The binder in this study covered a largely hydrophobic surface on a glycosyltransferase subfamily 4-like N-terminal domain from the Parcubacteria group, where a helix lies beside a β-sheet with an available edge strand.

Target sequence: MKIAIFHDYFRVMGGAEKLVLIMAKNLNADIVTSEINPEILKDEEFKDINIIPLGKLSKFSHLLPNICMKRFSKCDFSNKYKLFIFSGNFSIYAAEKHKPNIWYCHTPLRGLYDLKNEK

Starting binder, 80 residues: MTLQQVFSKIIPILIKADEPFFLIYNGDDDHSVIGFIHSDDDKITVYDFYDDDPKYFSTKDLEKISELSEELFNEAKEEK

Backbone model:
Amino acid sequence: MKIAIFHDYFRVMGGAEKLVLIMAKNLNADIVTSEINPEILKDEEFKDINIIPLGKLSKFSHLLPNICMKRFSKCDFSNKYKLFIFSGNFSIYAAEKHKPNIWYCHTPLRGLYDLKNEK
Amino acid sequence: MTLQQVFSKIIPILIKADEPFFLIYNGDDDHSVIGFIHSDDDKITVYDFYDDDPKYFSTKDLEKISELSEELFNEAKEEK
């Protein structure tokens, strides 16, 4: 099964980024992300992982949410993978075009409430 | 790899992250929804979102969670 994990961005290596890396290694999945800081790619842990940035690293962090939402809303990888996993707040803007999918949410009550209303 | 094997690989990773999480599977037909909720109280709740009786587990029982995941994806629910 060809799997893609969509993650908001890789500007620094925080806890969420480390989790996505571990998931990608265990699933042999590619990573799709809005942008990636080239300094992060120097880490040996990325050596065998295919990471696909949707655009260039942004200069201004206050514009980052809007840039991420636009990039994820417009991308189309639906013909390249069999399963999509979404991590983060902005990657879920790709969810309509990319099914079947797994939505990973940090806020259980919010996610459950939204699911009941969106059915 | 099956969808069940995907869940069996990622759930332990997310439990070790020591933060609450929620996983929602959305199928091609919009109505194939099964969710997993982990909370800070060391519990995992498994939902089929059309089922009023969710099942509860300790995060220390990964084998039982894996077995239930297999049952939920492979079979119709046994009813009296």
């Amino acid at each position: 099964m060809k799997i893609a994990i969509f993650h908001d961005y890789f500007r620094v290596m925080g806890g969420a980024e480390k989790l996505v890396l571990i998931m990608a290694k265990n699933l042999n999945a590619d990573i799709v992300t809005s942008e990636i800081n080239p300094e992060i790619l120097k880490d040996e842990e990325f050596k065998d992982i295919n990471i696909i940035p949707l655009g260039k690293l942004s200069k201004f962090s206050h514009l980052l949410p809007n840039i991420c939402m636009k990039r994820f809303s417009k991308c189309d990888f639906s013909n390249k993978y069999k399963l999509f996993i979404f991590s983060g707040n902005f990657s879920i803007y790709a969810a309509e075009k990319h099914k079947p999918n797994i939505w990973y949410c940090h806020t259980p009550l919010r996610g459950l409430y939204d699911l009941k209303n969106e059915k | 790899m099956t969808l069940q094997q995907v869940f069996s690989k990622i759930i332990p990773i997310l439990i070790k992250a020591d933060e609450p999480f929620f996983l929602i599977y959305n199928g091609d037909d919009d109505h194939s929804v099964i969710g997993f909720i982990h909370s800070d109280d060391d519990k995992i709740t498994v939902y089929d979102f059309y089922d009023d009786d969710p099942k509860y587990f300790s995060t220390k029982d990964l084998e039982k969670i894996s077995e239930l995941s297999e049952e939920l994806f492979n079979e119709a629910k046994e009813e009296k």

The binder's first helix lay across target Leu19, Ile22, Met23, Asn26 and Leu27, and reached Leu83, Ile102 and Tyr104 in the target's sheet. Its first strand paired with the target's edge strand, with backbone hydrogen bonds from binder Phe22, Ile24 and Asn26 to target Cys105, Trp103 and Asn101, respectively. Each step mutated the best design so far and was compared with it. All structures and binding outcomes were computational estimates, and none was measured.

## Step 1: Y25L

Tyr25, in the binder's first strand, rested against target Pro100. Replacing it with leucine was predicted to be beneficial, and the mutation was kept. Leu25 only grazed target Asn101 and Ile102, while binder Phe21 and Ile24 lost their packing against target Tyr104 and Trp103. The contacts did not explain the gain, though a smaller aliphatic group may have fitted more easily between the paired strands and their surroundings.

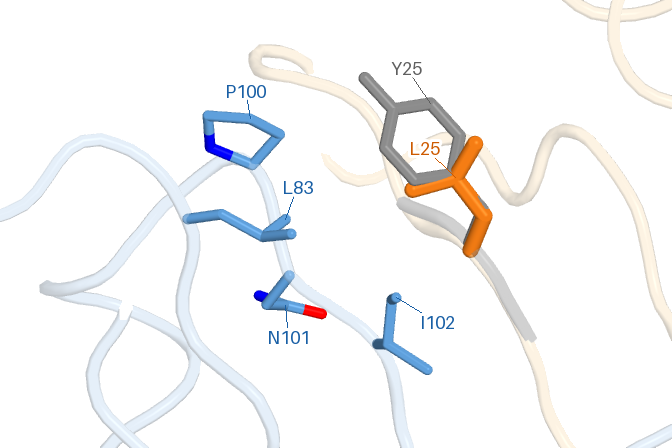
Y25L near target Pro100, Asn101 and Ile102, with the old side chain gray, the new one orange and target residues blue. Only one of the repeated predictions is pictured each time, with dashes for its possible hydrogen bonds; the description keeps to bonds found in a majority of the models.

## Step 2: A17T, F22A and D53G

Ala17, in the binder's first helix, touched target Leu19. Phe22 lay against target Cys105 and Pro108, and the loop residue Asp53 had no steady partner on the target. The triple mutant was expected to be a stronger binder and was carried forward. Thr17 still met Leu19, Gly53 stayed clear, and Ala22 gave up the ring's contacts but retained the backbone hydrogen bond to Cys105. The ring thus seemed dispensable, although no single mutation could be credited.

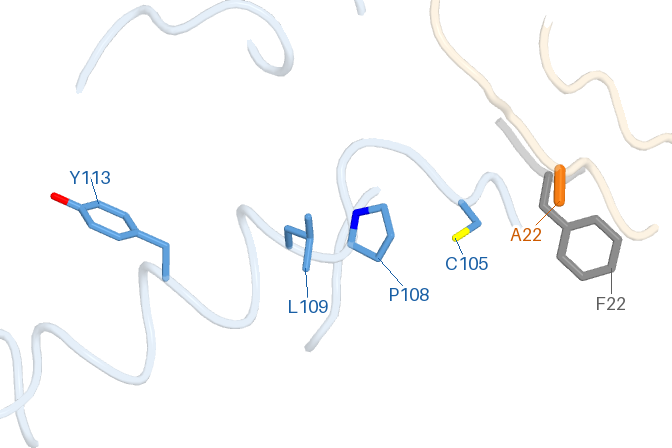
F22A beside target Cys105 and Pro108.

## Step 3: L14I

From the binder's first helix, Leu14 reached both target Leu19 and Tyr104. Its isomer was expected to reduce affinity. Ile14 held Tyr104 but lost Leu19, probably because branching nearer the backbone left less bulk at the tip to span the two.

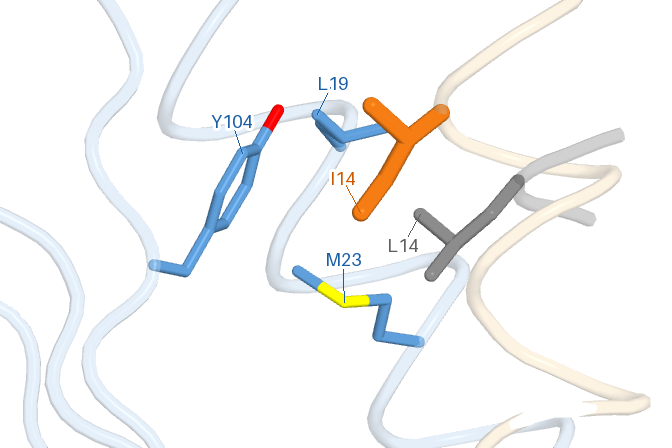
L14I among target Leu19, Met23 and Tyr104.

## Step 4: V6A

Val6, in the same helix, sat against target Leu27 and Leu83. Trimming it to alanine was predicted to be strongly deleterious. Ala6 merely brushed those leucines and target Ile102. Binder Leu3, Ile10 and Ile24 gained contacts with target Ile102, Ile85 and Trp103, respectively, but these apparently could not compensate for an underfilled hydrophobic space.

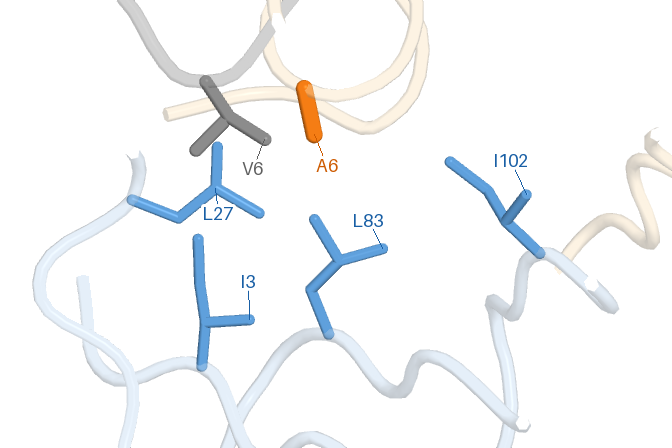
V6A among target Ile3, Leu27, Leu83 and Ile102.

## Step 5: L3F

Leu3, near the start of the binder's helix, leaned on target Leu83. With phenylalanine there, the design was less likely to bind, by the model. The ring kept Leu83 and also reached target Pro100, so lost contact was not the explanation. A rigid, flat group may have suited this site less well than leucine.

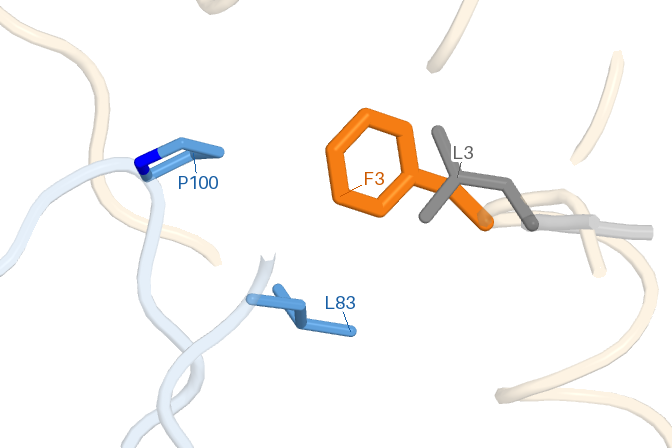
L3F beside target Leu83 and Pro100.

## Step 6: L14K, F21V and I24L

Binder Leu14 bridged target Leu19 and Tyr104. In the first strand, Phe21 skimmed target Tyr104 and Cys105, and Ile24 made a backbone hydrogen bond to target Trp103. Together the mutations were expected to reduce affinity sharply, and no reliable bound arrangement emerged. Placing lysine's charge in a hydrophobic site was a plausible cause, but the effects could not be separated.

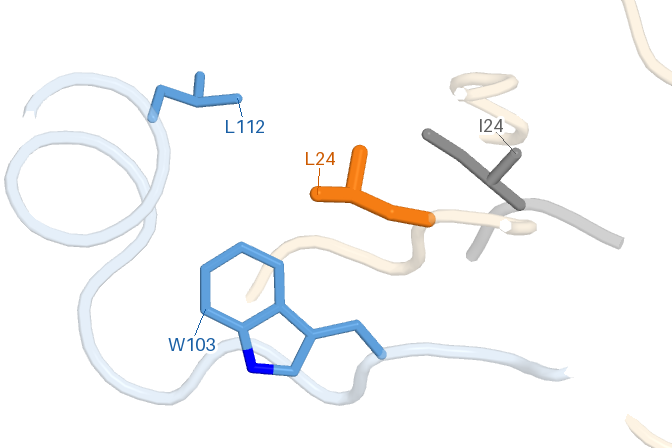
I24L with target Trp103 and Leu112.

## Step 7: L25Y

Binder Leu25 made only glancing contact with target Asn101 and Ile102. Restoring tyrosine gave what was expected to be a weaker binder. The ring returned to target Pro100, and the result agreed with step 1: a visible contact need not be a net benefit.

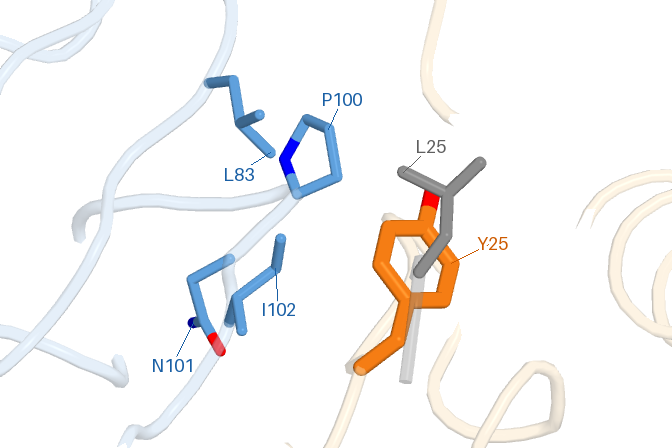
L25Y near target Pro100, Asn101 and Ile102.

## Step 8: L3P, L25Y and D30V

Binder Leu3 touched target Leu83, Leu25 grazed target Asn101 and Ile102, and the loop residue Asp30 formed a salt bridge with target Lys99. The combination was predicted to be deleterious. Pro3 scarcely reached target Met1 and Leu83, Tyr25 met target Pro100, and Val30 lost the ion pair. Since L25Y was unfavorable alone, the cost of the other mutations remained uncertain.

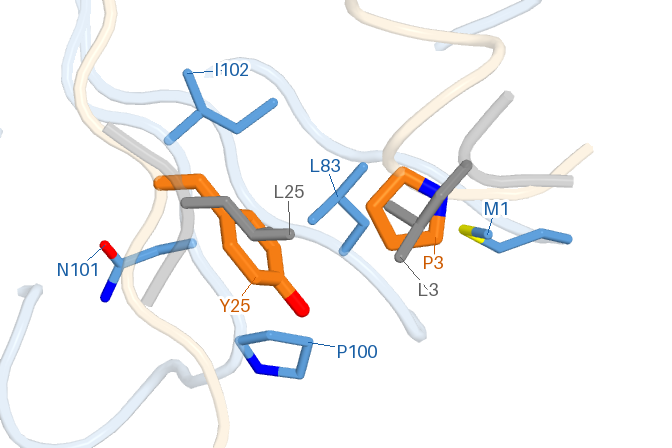
L25Y and L3P with target Met1, Leu83, Pro100 and Ile102.

## Step 9: M1D

The binder's N-terminal Met1 lay against target Leu27. Aspartate made the design far less likely to bind, by the model. Asp1 left Leu27 and only brushed the target's own Met1. The binder shifted, with its Ile24 and Asn26 now packing against target Trp103 and Asn101. A short, charged side chain presumably could not replace methionine as a hydrophobic anchor.

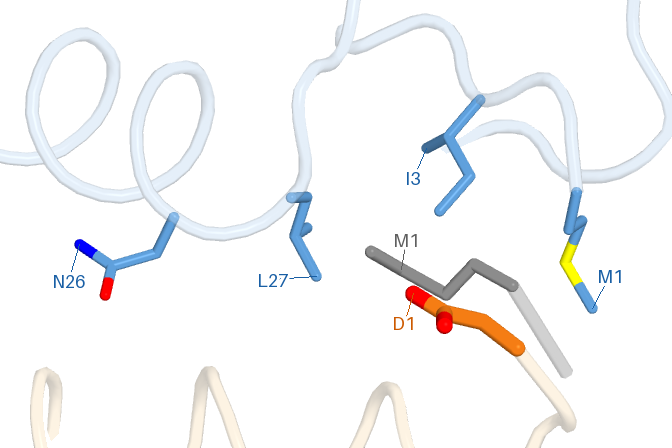
M1D near target Met1, Ile3, Asn26 and Leu27.

## Step 10: F21Y and L25T

Both positions lay in the binder's first strand, Phe21 lightly touching target Tyr104 and Cys105, and Leu25 target Asn101 and Ile102. The double mutant was expected to be a much weaker binder, and the model could not place it with confidence. Each mutation introduced a hydroxyl group, which is costly to bury without a hydrogen-bond partner, but either or both could have been responsible.

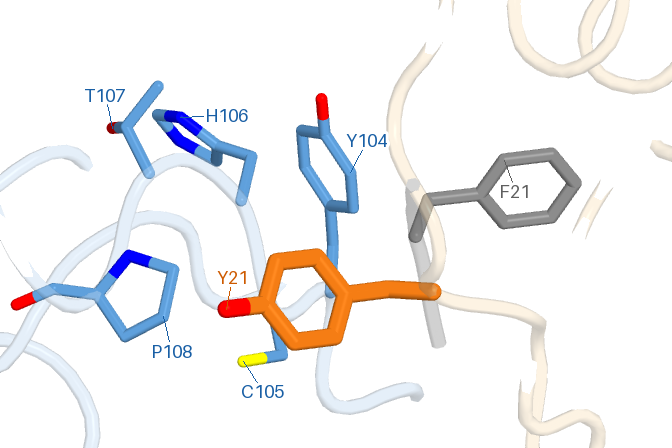
F21Y, laid onto the earlier design's pose, near target Tyr104, Cys105 and His106.

## Step 11: G35K

Gly35, in the binder's second strand, had no lasting contact with the target. Lysine was expected to enhance affinity, and the mutation was retained. Lys35 just reached target Asn117 and Glu118, and binder Ile24 regained its packing against target Trp103. The long, positive side chain may have complemented the nearby glutamate, and replacing glycine may also have steadied the strand.

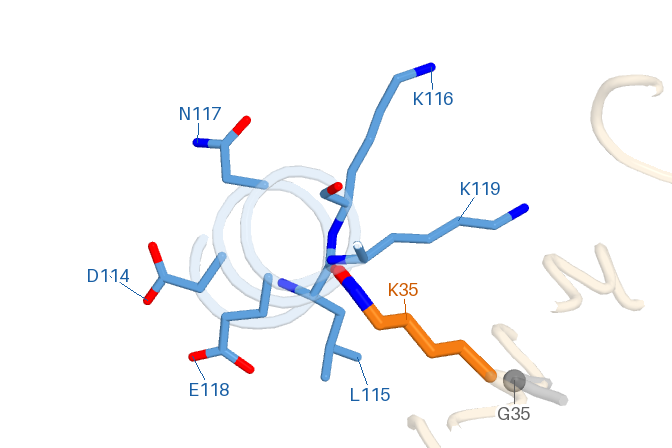
G35K, with the old binder laid onto the new pose, near target Leu115, Asn117 and Glu118.

## Step 12: K55F

Lys55, in the binder's fourth strand, lay away from the interface. Phenylalanine there was predicted to be deleterious. It made no steady target contact either, so any effect was presumably indirect, perhaps through the binder's own fold.

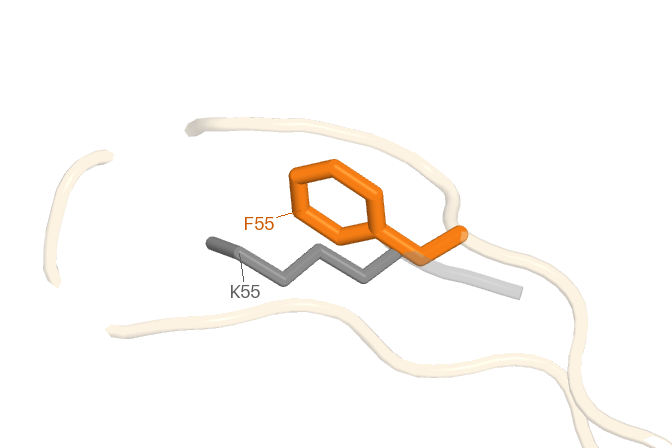
K55F, with no target residue close enough to be drawn.

## Step 13: L3D

Binder Leu3 made a nonpolar contact with target Leu83. Substituting aspartate was expected to reduce affinity greatly. Asp3 stayed against Leu83, which probably forced a carboxylate into oily surroundings. Binder Val6 and Leu25 gained packing against target Ile3 and Ile102, but binder Met1, Ile24 and Phe73 lost theirs against target Leu27, Trp103 and Pro100.

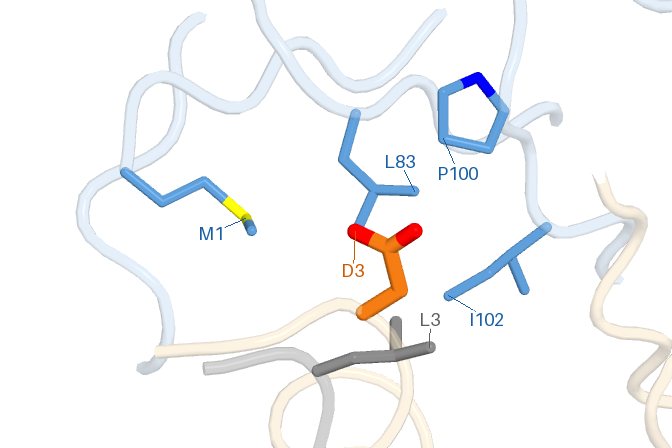
L3D among target Met1, Leu83, Pro100 and Ile102.

## Step 14: L25Y and K43P

Binder Leu25 skimmed target Asn101 and Ile102, while Lys43, in the third strand, had no steady target contact. By the model, the double mutant was less likely to bind. Pro43 stayed off the target. Tyr25 again met target Pro100, and binder Phe73 lost its contact there, suggesting that the rings competed. Proline could also have disturbed its strand.

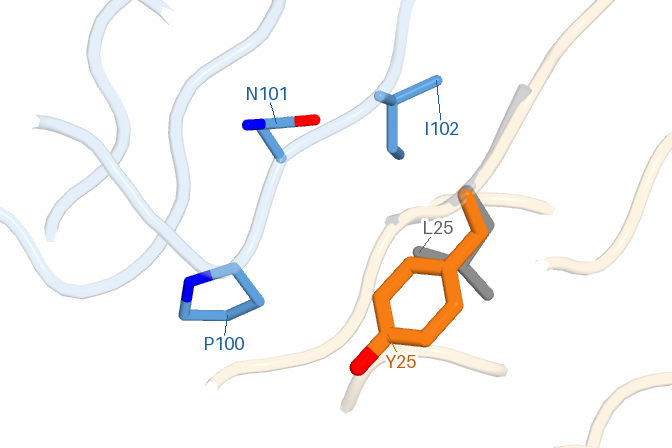
L25Y beside target Pro100, Asn101 and Ile102.

## Step 15: I10L and I44N

Ile10, midway along the binder's first helix, lay against target Met23 and Leu27. Ile44, in the third strand, had no lasting target contact. The pair was predicted to be highly deleterious. Leu10 kept both partners and Asn44 gained none, yet the binder changed position. A polar residue at 44 may have weakened the binder's core, though a different fit at 10 could also have contributed.

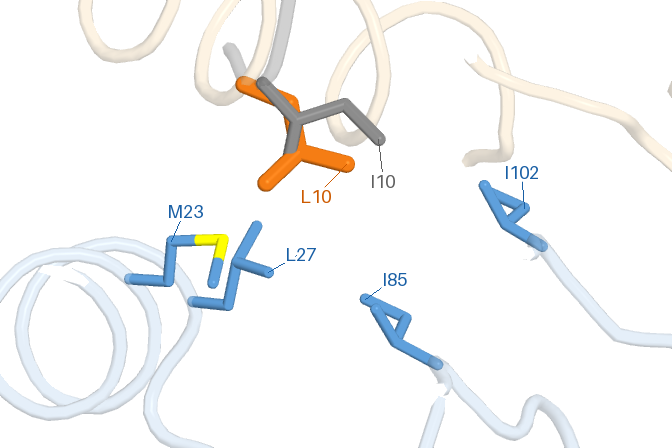
I10L among target Met23, Leu27, Ile85 and Ile102.

## Step 16: I11L and G27H

Ile11, in the binder's first helix, did not steadily touch the target, and the loop residue Gly27 grazed target Lys99 and Pro100. The mutations together were expected to enhance affinity, and both were adopted. Leu11 remained off the interface and His27 grazed the same residues, leaving the gain unexplained by contacts. Leucine's helical preference or a less flexible loop might have helped.

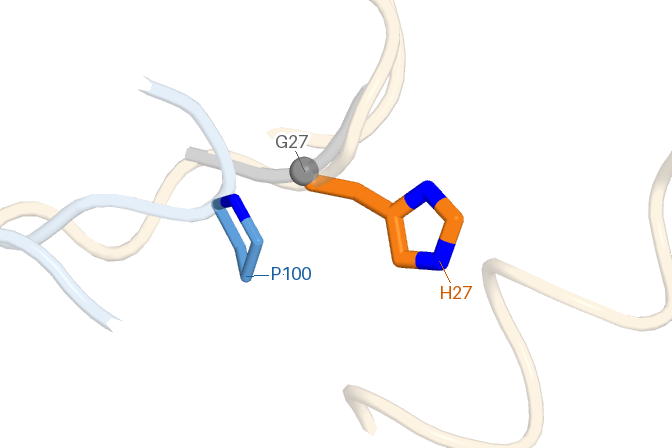
G27H beside target Pro100.

## Step 17: I10L and P20D

Binder Ile10 touched target Met23 and Leu27, and Pro20, in the loop before the first strand, brushed target Cys105, His106 and Pro108. This variant was expected to be a weaker binder. Asp20 made a backbone hydrogen bond to target Thr107, while Leu10 kept Met23 but lost Leu27. Both variants carrying Leu10 had fared poorly, hinting at a preference for isoleucine, but neither isolated it.

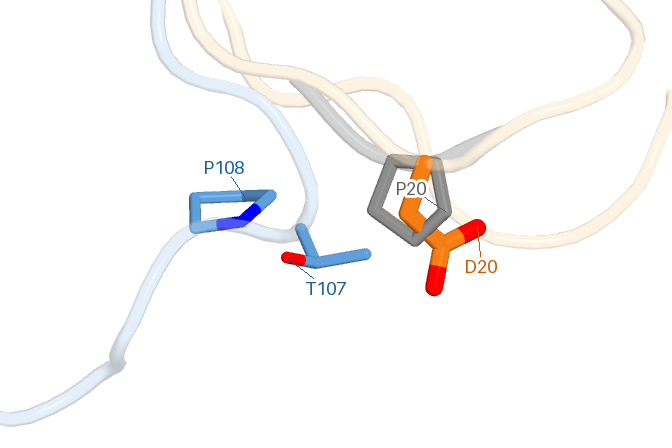
P20D near target Thr107 and Pro108.

## Step 18: L3D

Binder Leu3 still rested on target Leu83, now in a design carrying Leu11 and His27. Aspartate was again predicted to be strongly deleterious, and this time no dependable complex was found. The repeated result supported the inference that this site tolerated negative charge poorly.

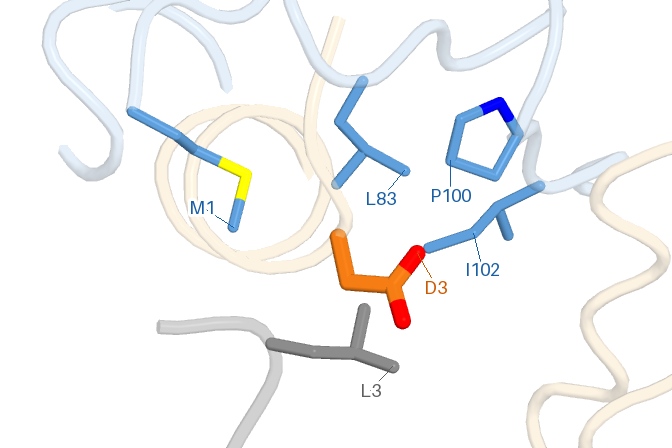
L3D, laid onto the earlier design's pose, near target Leu83, Pro100 and Ile102.

## Step 19: I24L

Binder Ile24 paired through its backbone with target Trp103. Leucine was predicted to be essentially neutral, and isoleucine stayed. Leu24 preserved the hydrogen bond and added packing against target Trp103 and Leu112, without evident benefit. This suggested that the loss in step 6 owed more to L14K, F21V or both.

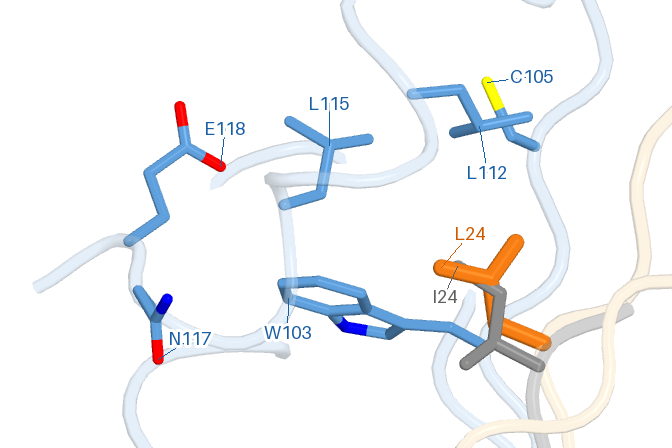
I24L among target Trp103, Cys105 and Leu112.

## What the target wants from a binder

The best design came from step 16 and carried I11L, A17T, F22A, Y25L, G27H, G35K and D53G. It was expected to be a much stronger binder than the starting design, and its interface was modelled with confidence.

Final sequence: MTLQQVFSKILPILIKTDEPFALILNHDDDHSVIKFIHSDDDKITVYDFYDDGPKYFSTKDLEKISELSEELFNEAKEEK

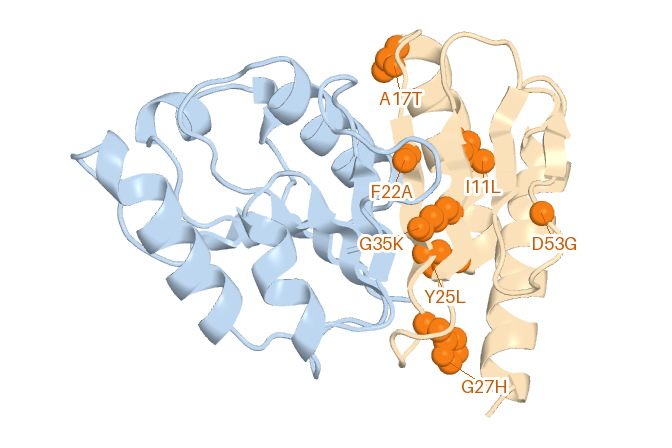
The final complex, with the target pale blue, the binder pale orange and side chains that differ from the start as orange spheres.

The predictions favored, above all, a closely fitted hydrophobic face at the binder's N-terminus and along its first helix: Met1 against target Leu27, Leu3 against Leu83, Val6 against both, and Leu14 spanning target Leu19 and Tyr104. Binder Phe7, Ile10 and Ile13 completed this face against target Ile102, Met23 and Ile22, though none was tested alone.

The final model also kept the backbone pairing of binder positions 22, 24 and 26 with target Cys105, Trp103 and Asn101, while binder Leu23 covered target Ile102 and Tyr104. Alanine sufficed at 22, either isoleucine or leucine served at 24, and leucine was preferred to tyrosine at 25, with binder Phe73 covering target Pro100. At the rim, lysine was favored over glycine at 35, where it finally lay against target Leu115 and hydrogen-bonded to its backbone. Binder Glu19 hydrogen-bonded to target His106, and binder Asp30 paired with target Lys99, despite lying near the like-charged target Glu96.

The predictions argued most strongly against aspartate at binder positions 1 or 3 and against shrinking Val6. They also disfavored phenylalanine at 3, isoleucine at 14 and, away from the interface, phenylalanine at 55. Throughout, suitable shape and polarity were a better guide to predicted affinity than added contact.